Fitting a minibinder to the toxin RelE

The surface of RelE covered by this binder combined an exposed beta strand with the helices and loops on either side, mixing hydrophobic patches with charged and polar side chains. RelE is the toxin of a bacterial addiction module, and this one came from Alphaproteobacteria.

Target sequence: MKSASLITVVETAPYLADAVQLMDEAERIEVVNTIAADPQAGDVIPGTGGLRKVRIPLKGRGKRGGARLITFFHDADMPVFLIAVYAKNVQGDLDTRQRKAATALTTAIRAQFGR

The starting minibinder, 82 residues long: MRMIDRDDDVLIRLEFKFISRGEEVEIYMYVRVPVEAAERFAERMERRRRELSERYEREGLSFAEVAFLAGQFFKREAREDE

Predicted starting complex, target first:
């Protein structure tokens, strides 16, 4: 039997900046648990080089509440990255700052792996 | 470093904070380990985390390079408890 639960989750600094304003610590840890259990959760966003959008609940938001979590999973030898998070009722898509951070990260990962 | 209990596994949170290319980089990584191995793993990793952070800063590694190398290292170290 092999322990398949040994996965690393990385919170990026841009992600944390938004996450602390949106979620308390318990909610942020639950996001980590969710992604660690299923690193390929959500749907791949076309044209982004592999970003995924994951629907997550927000405490106290009720039936209109919810957030979108943006992740990046390259392969099993890499951590899964938490790139961005935003409330569904405030944003329809990533803003410019979040896109720059995501592009910088995915570009750097490709450079590290030789494309 | 923080330990966060969940069922039979524990999430161990590791922080890397260093200067890369003139900017402060702060990375939080979580590794899930069996509860019975958690204390030894955490103690071992705190010393190694500090050594790795110093090396990564000295070598000027990018965020992505650190995430890759640290992730590989932690995965390998966690498997040694099997």
């Amino acid at each position: 039997m092999k322990s398949a639960s040994l996965i690393t989750v990385v919170e990026t600094a841009p992600y944390l900046a938004d996450a602390v304003q949106l979620m308390d610590e318990a909610e942020r840890i639950e996001v980590v648990n969710t992604i660690a259990a299923d690193p390929q959760a959500g749907d791949v966003i076309p044209g982004t080089g592999g970003l995924r959008k994951v629907r997550i609940p927000l405490k106290g938001r009720g039936k209109r509440g919810g957030a979108r979590l943006i992740t990046f999973f390259h392969d099993a030898d890499m951590p899964v990255f938490l790139i961005a998070v935003y409330a569904k009722n405030v944003q329809g898509d990533l803003d410019t700052r979040q896109r720059k951070a995501a592009t910088a990260l995915t570009t750097a990962i490709r450079a590290q792996f030789g494309r | 470093m923080r330990m966060i209990d969940r069922d039979d596994d524990v999430l161990i949170r590791l922080e890397f904070k260093f200067i890369s290319r003139g900017e402060e980089v702060e990375i939080y990584m979580y590794v899930r380990v069996p509860v019975e191995a958690a204390e030894r793993f955490a103690e071992r990793m705190e010393r190694r985390r500090r050594e790795l952070s110093e090396r990564y800063e000295r070598e000027g590694l990018s965020f992505a390079e650190v995430a890759f190398l640290a992730g590989q290292f932690f995965k390998r170290e966690a498997r040694e408890d099997e």

Nothing was measured in a lab: a model predicted the structures, and its rating of each interface decided the outcome. Every mutant was built on and compared with the best version so far, called the working design.

The first mutant combined L11F, R13K and E65M, and it ranked worse than the start. On the binder's first strand, L11 had rested against target V32 and N33, while R13 formed a salt bridge with target E11. On its second helix, E65 had leaned on target Q112. The model could not place the mutant reliably, so no one substitution could be blamed.

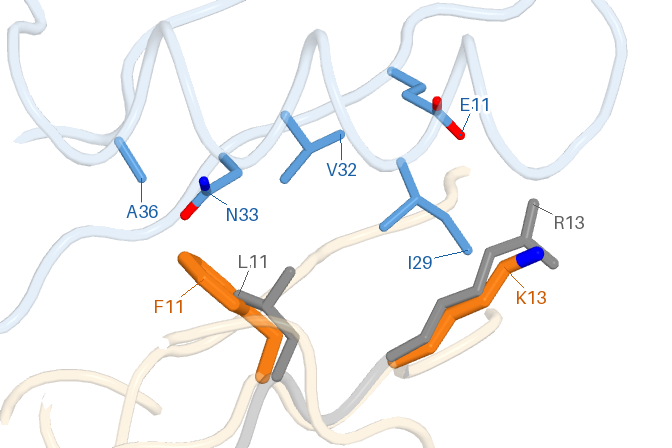
L11F and R13K near target E11, V32 and N33, with old side chains in gray, new ones in orange and target residues in blue. Here and below, any dashes link polar atoms that lie close in one sampled model; the text goes by what most predictions agree on, which may be fewer bonds.

S53L, in the binder's first helix, left the ranking about level and was not kept. Neither serine nor leucine made lasting contact with RelE. Elsewhere, binder R13 switched its salt bridge from target E11 to E25, one of a few rearrangements that brought no net benefit.

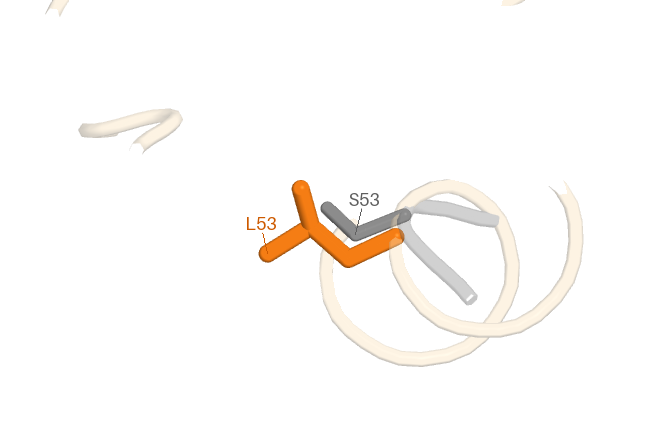
S53L, with no target residue close enough to draw.

A67I, in the second helix, came out behind in the prediction. Alanine had touched target F81, and isoleucine reached target V10 as well. However, binder F63 lost its own contact with F81, and binder R13 lost its salt bridge. The bulkier side chain may have crowded a patch that was already occupied.

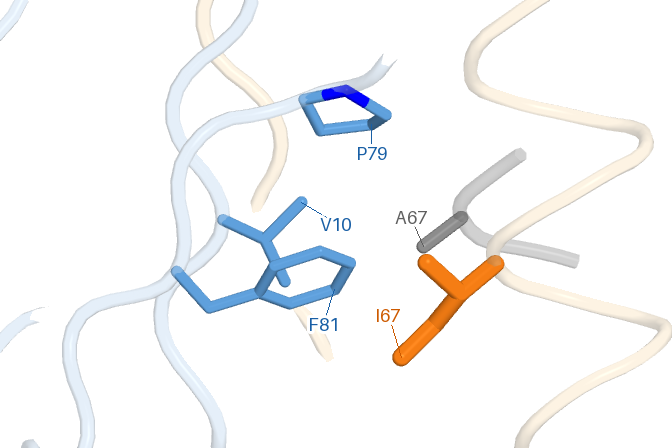
A67I beside target V10, P79 and F81.

With E65D, computed binding went down. Aspartate kept the negative charge on a shorter side chain, stayed against target Q112 and even added a hydrogen bond to it. These contacts did not explain the loss.

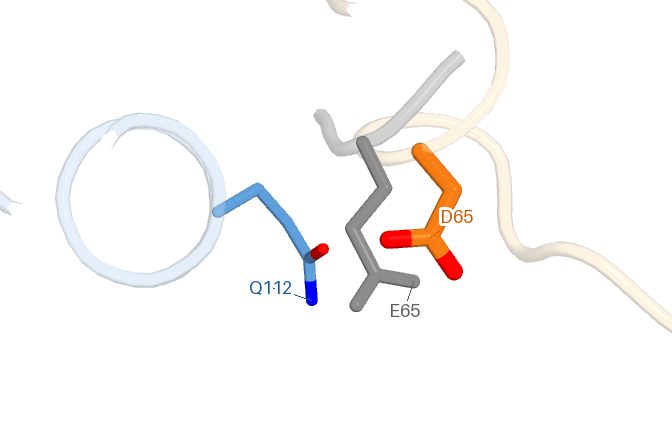
E65D beside target Q112.

F68Y made little difference to the prediction. The phenylalanine on the second helix had sat against target M78 and F113, and tyrosine kept both while also reaching target D77. The ring common to both residues probably did the useful work, and the working design kept F68.

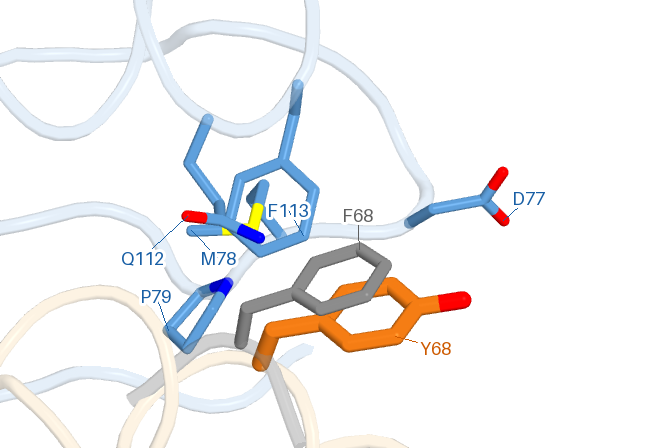
F68Y among target D77, M78, P79, Q112 and F113.

The mutant carrying M29D, S62D and A70L ranked far worse. Of the original residues, only M29, on the binder's second strand, had steadily touched the target, at T8 and V10. Forcing a charged aspartate against a valine would be costly, which made M29D a plausible cause. It was never tested alone, though, and the model found no trustworthy arrangement for this complex.

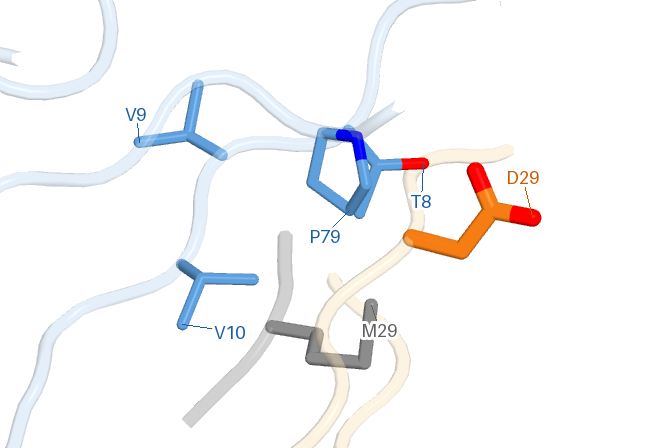
M29D laid onto the earlier design's pose, near target T8, V9, V10 and P79.

Computed binding held about steady with D9T. This first-strand position had no consistent partner on RelE, with or without its charge. Binder I27 picked up a contact with target V10, but the starting sequence remained the working design.

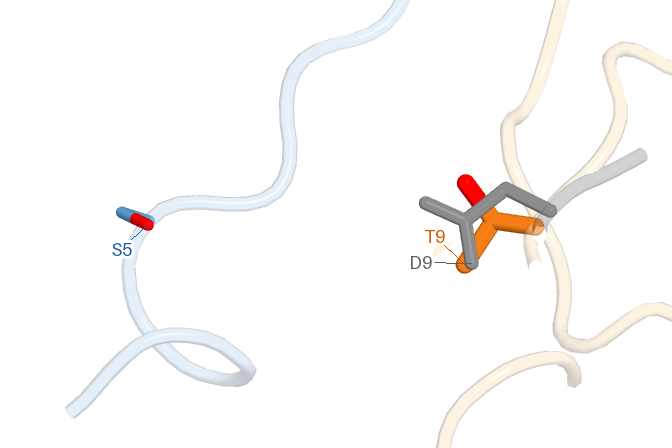
D9T near target S5.

R32P, on the second strand, came out far ahead in the prediction. Arginine had hydrogen-bonded to target N33, whereas proline nestled against target L6, I7 and T8. The binder shifted, bringing its L11 against target L6 and A36, while its Y30 gave up a hydrogen bond to target E11. Proline's compact, nonpolar ring probably suited this largely hydrophobic stretch better than a long charged chain, and it may also have stiffened the backbone. This mutant became the working design.

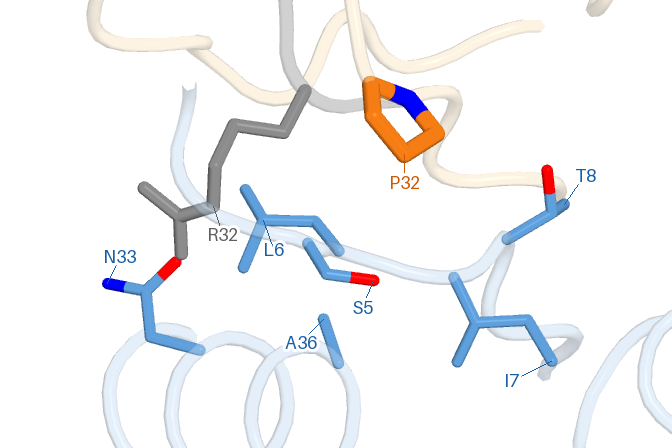
R32P with target L6, I7, T8, N33 and A36.

F63Y ranked worse than that new working design. On the second helix, phenylalanine had contacted target V10, T12, F81 and L105, but tyrosine held on to L105 alone. Binder Q72 also lost its hydrogen bond to the backbone of target D77. The added hydroxyl, tolerated at binder position 68, seemed to fit poorly in this mostly nonpolar pocket.

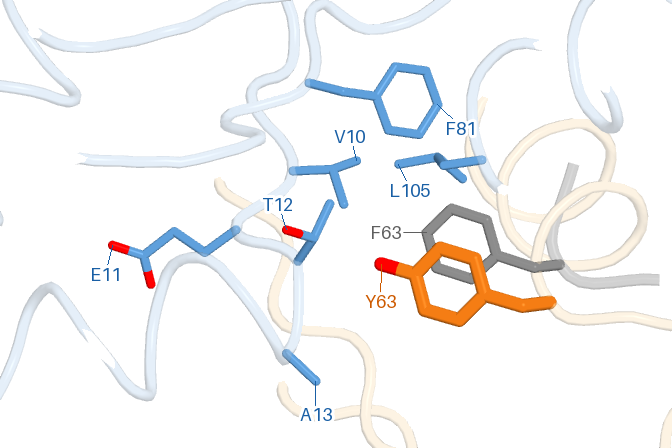
F63Y among target V10, T12, F81 and L105.

Computed binding went up with M29V, and the substitution was carried forward. Valine touched target V10 just as methionine had, but the binder settled differently. Its E26 gained a backbone hydrogen bond with target A13 and a contact with target L16, and its R13 formed a salt bridge with target E25. Meanwhile, its F63 left target F81 and L105. Valine branches close to the backbone and favors beta strands, so it may have helped extend the pairing between the two proteins' strands.

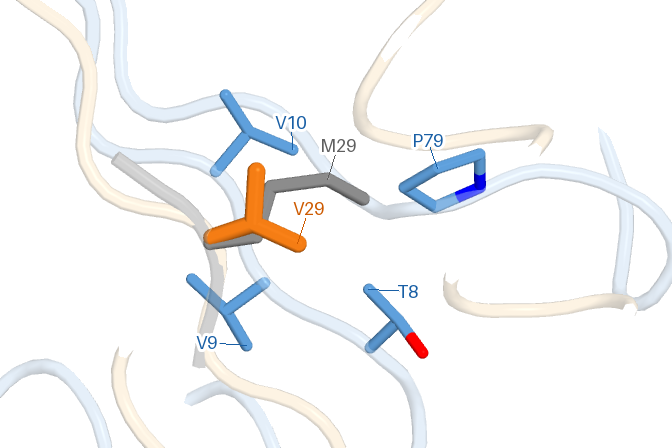
M29V beside target T8, V9, V10 and P79.

A64D fell far behind in the prediction. The alanine had tucked against A104 and L105 on a target helix, while aspartate only grazed target L105, A108 and Q112. Next door, binder F63 lost target T12 and A101. A carboxylate probably could not shed its water to lie on this nonpolar face, and a salt bridge gained between binder R2 and target E25 did not compensate.

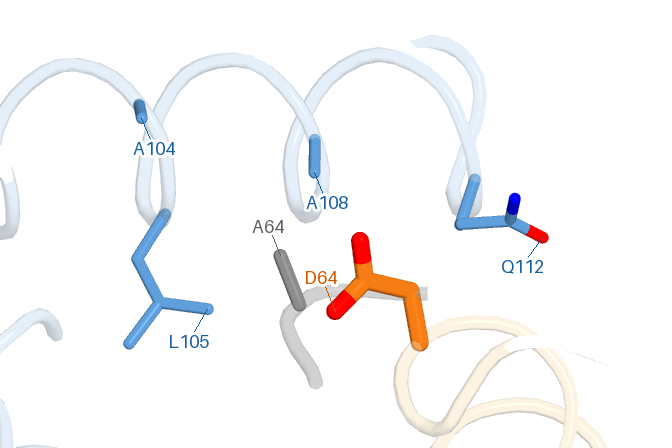
A64D facing target A104, L105, A108 and Q112.

L69F ranked about the same as the working design and was left out. Leucine on the second helix had only brushed target Q112, and phenylalanine lay more fully against it. Covering more of a flexible, polar side chain apparently offered little.

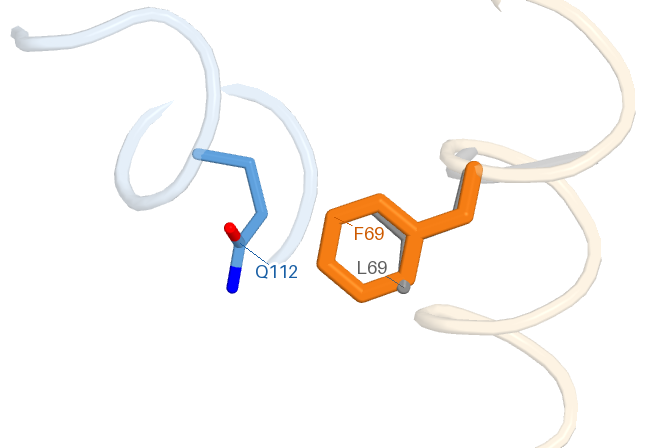
L69F beside target Q112.

V31L sent computed binding down. Both side chains made only glancing contact with target T8, but in the mutant, binder V29 no longer rested on target V10. Leucine favors strands less than valine does, so it may have unsettled the second strand at its neighbor's expense.

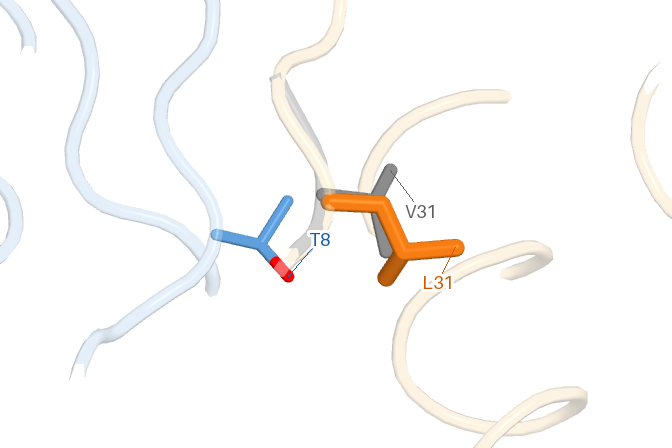
V31L near target T8.

Together, F63S, F68V and L69R ranked better, and all three entered the working design. Serine gave up phenylalanine's contacts with target T12, P14, A101 and A104, and only skimmed A13. Valine at binder position 68 lost target M78, kept I109 and Q112, and added F81, A108 and F113. Arginine, like the leucine before it, hardly met target Q112. Binder Q72 also gained contact with target F113 and a hydrogen bond to the backbone of target D77. Removing two large rings may have let the helix seat more snugly, although no substitution could be credited alone.

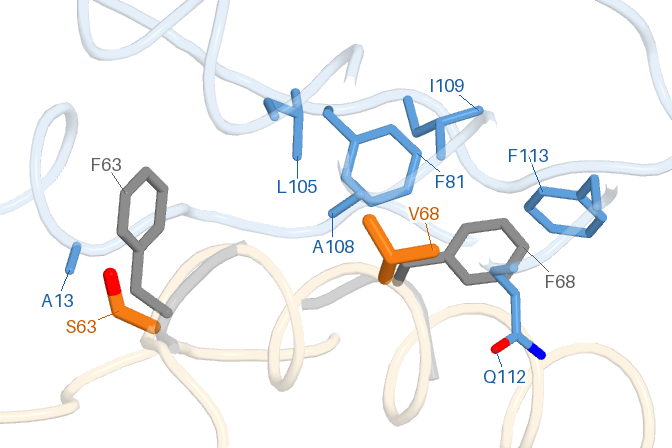
F68V and F63S with target A13, F81, A108, I109, Q112 and F113.

G71W came out behind in the prediction. Glycine on the second helix had lain just within reach of target T8, V10 and P79, and tryptophan spread across target T8, D77, M78, P79 and F113. But the binder moved, with its I27 losing target T12 and A13 and its A64 losing target A104. The large ring probably acted as a wedge, making local contacts while prying others apart.

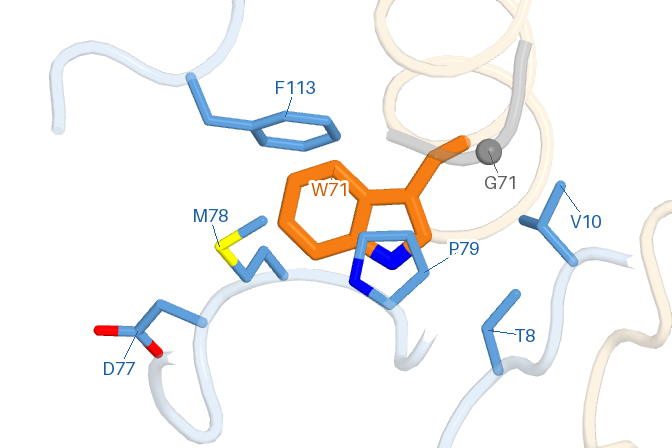
G71W among target T8, D77, M78, P79 and F113.

With V29I, A64I and A67I, computed binding went down sharply. Binder I29 still met target V10, but neither isoleucine on the helix held a stable contact, where A64 had rested on target A104 and A67 had grazed target V10, T12 and F81. The binder shifted, and its E26 lost the backbone hydrogen bond to target A13. Excess bulk on the helix face was a likely cause, consistent with A67I alone, though the size of the drop could not be assigned to any one change.

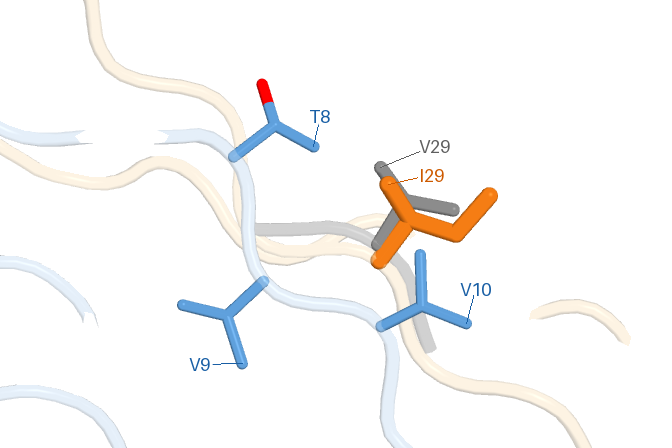
V29I beside target T8, V9 and V10.

The best design overall carried M29V, R32P, F63S, F68V and L69R. It ranked far better than the start, and its interface was predicted with confidence.

Its sequence: MRMIDRDDDVLIRLEFKFISRGEEVEIYVYVPVPVEAAERFAERMERRRRELSERYEREGLSSAEVAVRAGQFFKREAREDE

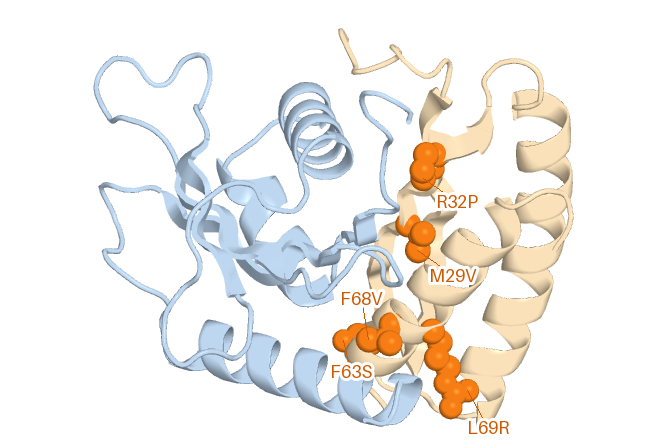
The whole final complex, with the target in pale blue, the binder in pale orange and side chains that differ from the start as orange spheres.

Against RelE, the predictions favored a binder strand paired with the target's exposed strand, with backbone hydrogen bonds from binder E26, Y28 and Y30 to target A13, E11 and V9. Along that binder strand, they preferred valine at 29 and 31, and a compact proline at 32 against target L6, I7 and T8. Nearby, the binder's tyrosines covered target L16, I29 and V32, its hydrophobic L11 met target L6 and A36, and its positive R13 paired with target E25.

On the binder's second helix, the predictions favored a low-profile face: alanine at 64 and 67, glycine at 71 and, as part of a combined change, serine at 63 with valine at 68 against target F81, A108, I109 and F113. The polar binder residues Q72 and K75 hydrogen-bonded to the backbone of the adjoining target loop. The things to avoid were negative charge against nonpolar surface, at binder position 64 and possibly 29, and extra bulk at 67 or 71, where new local contacts came with losses elsewhere in the modelled interface.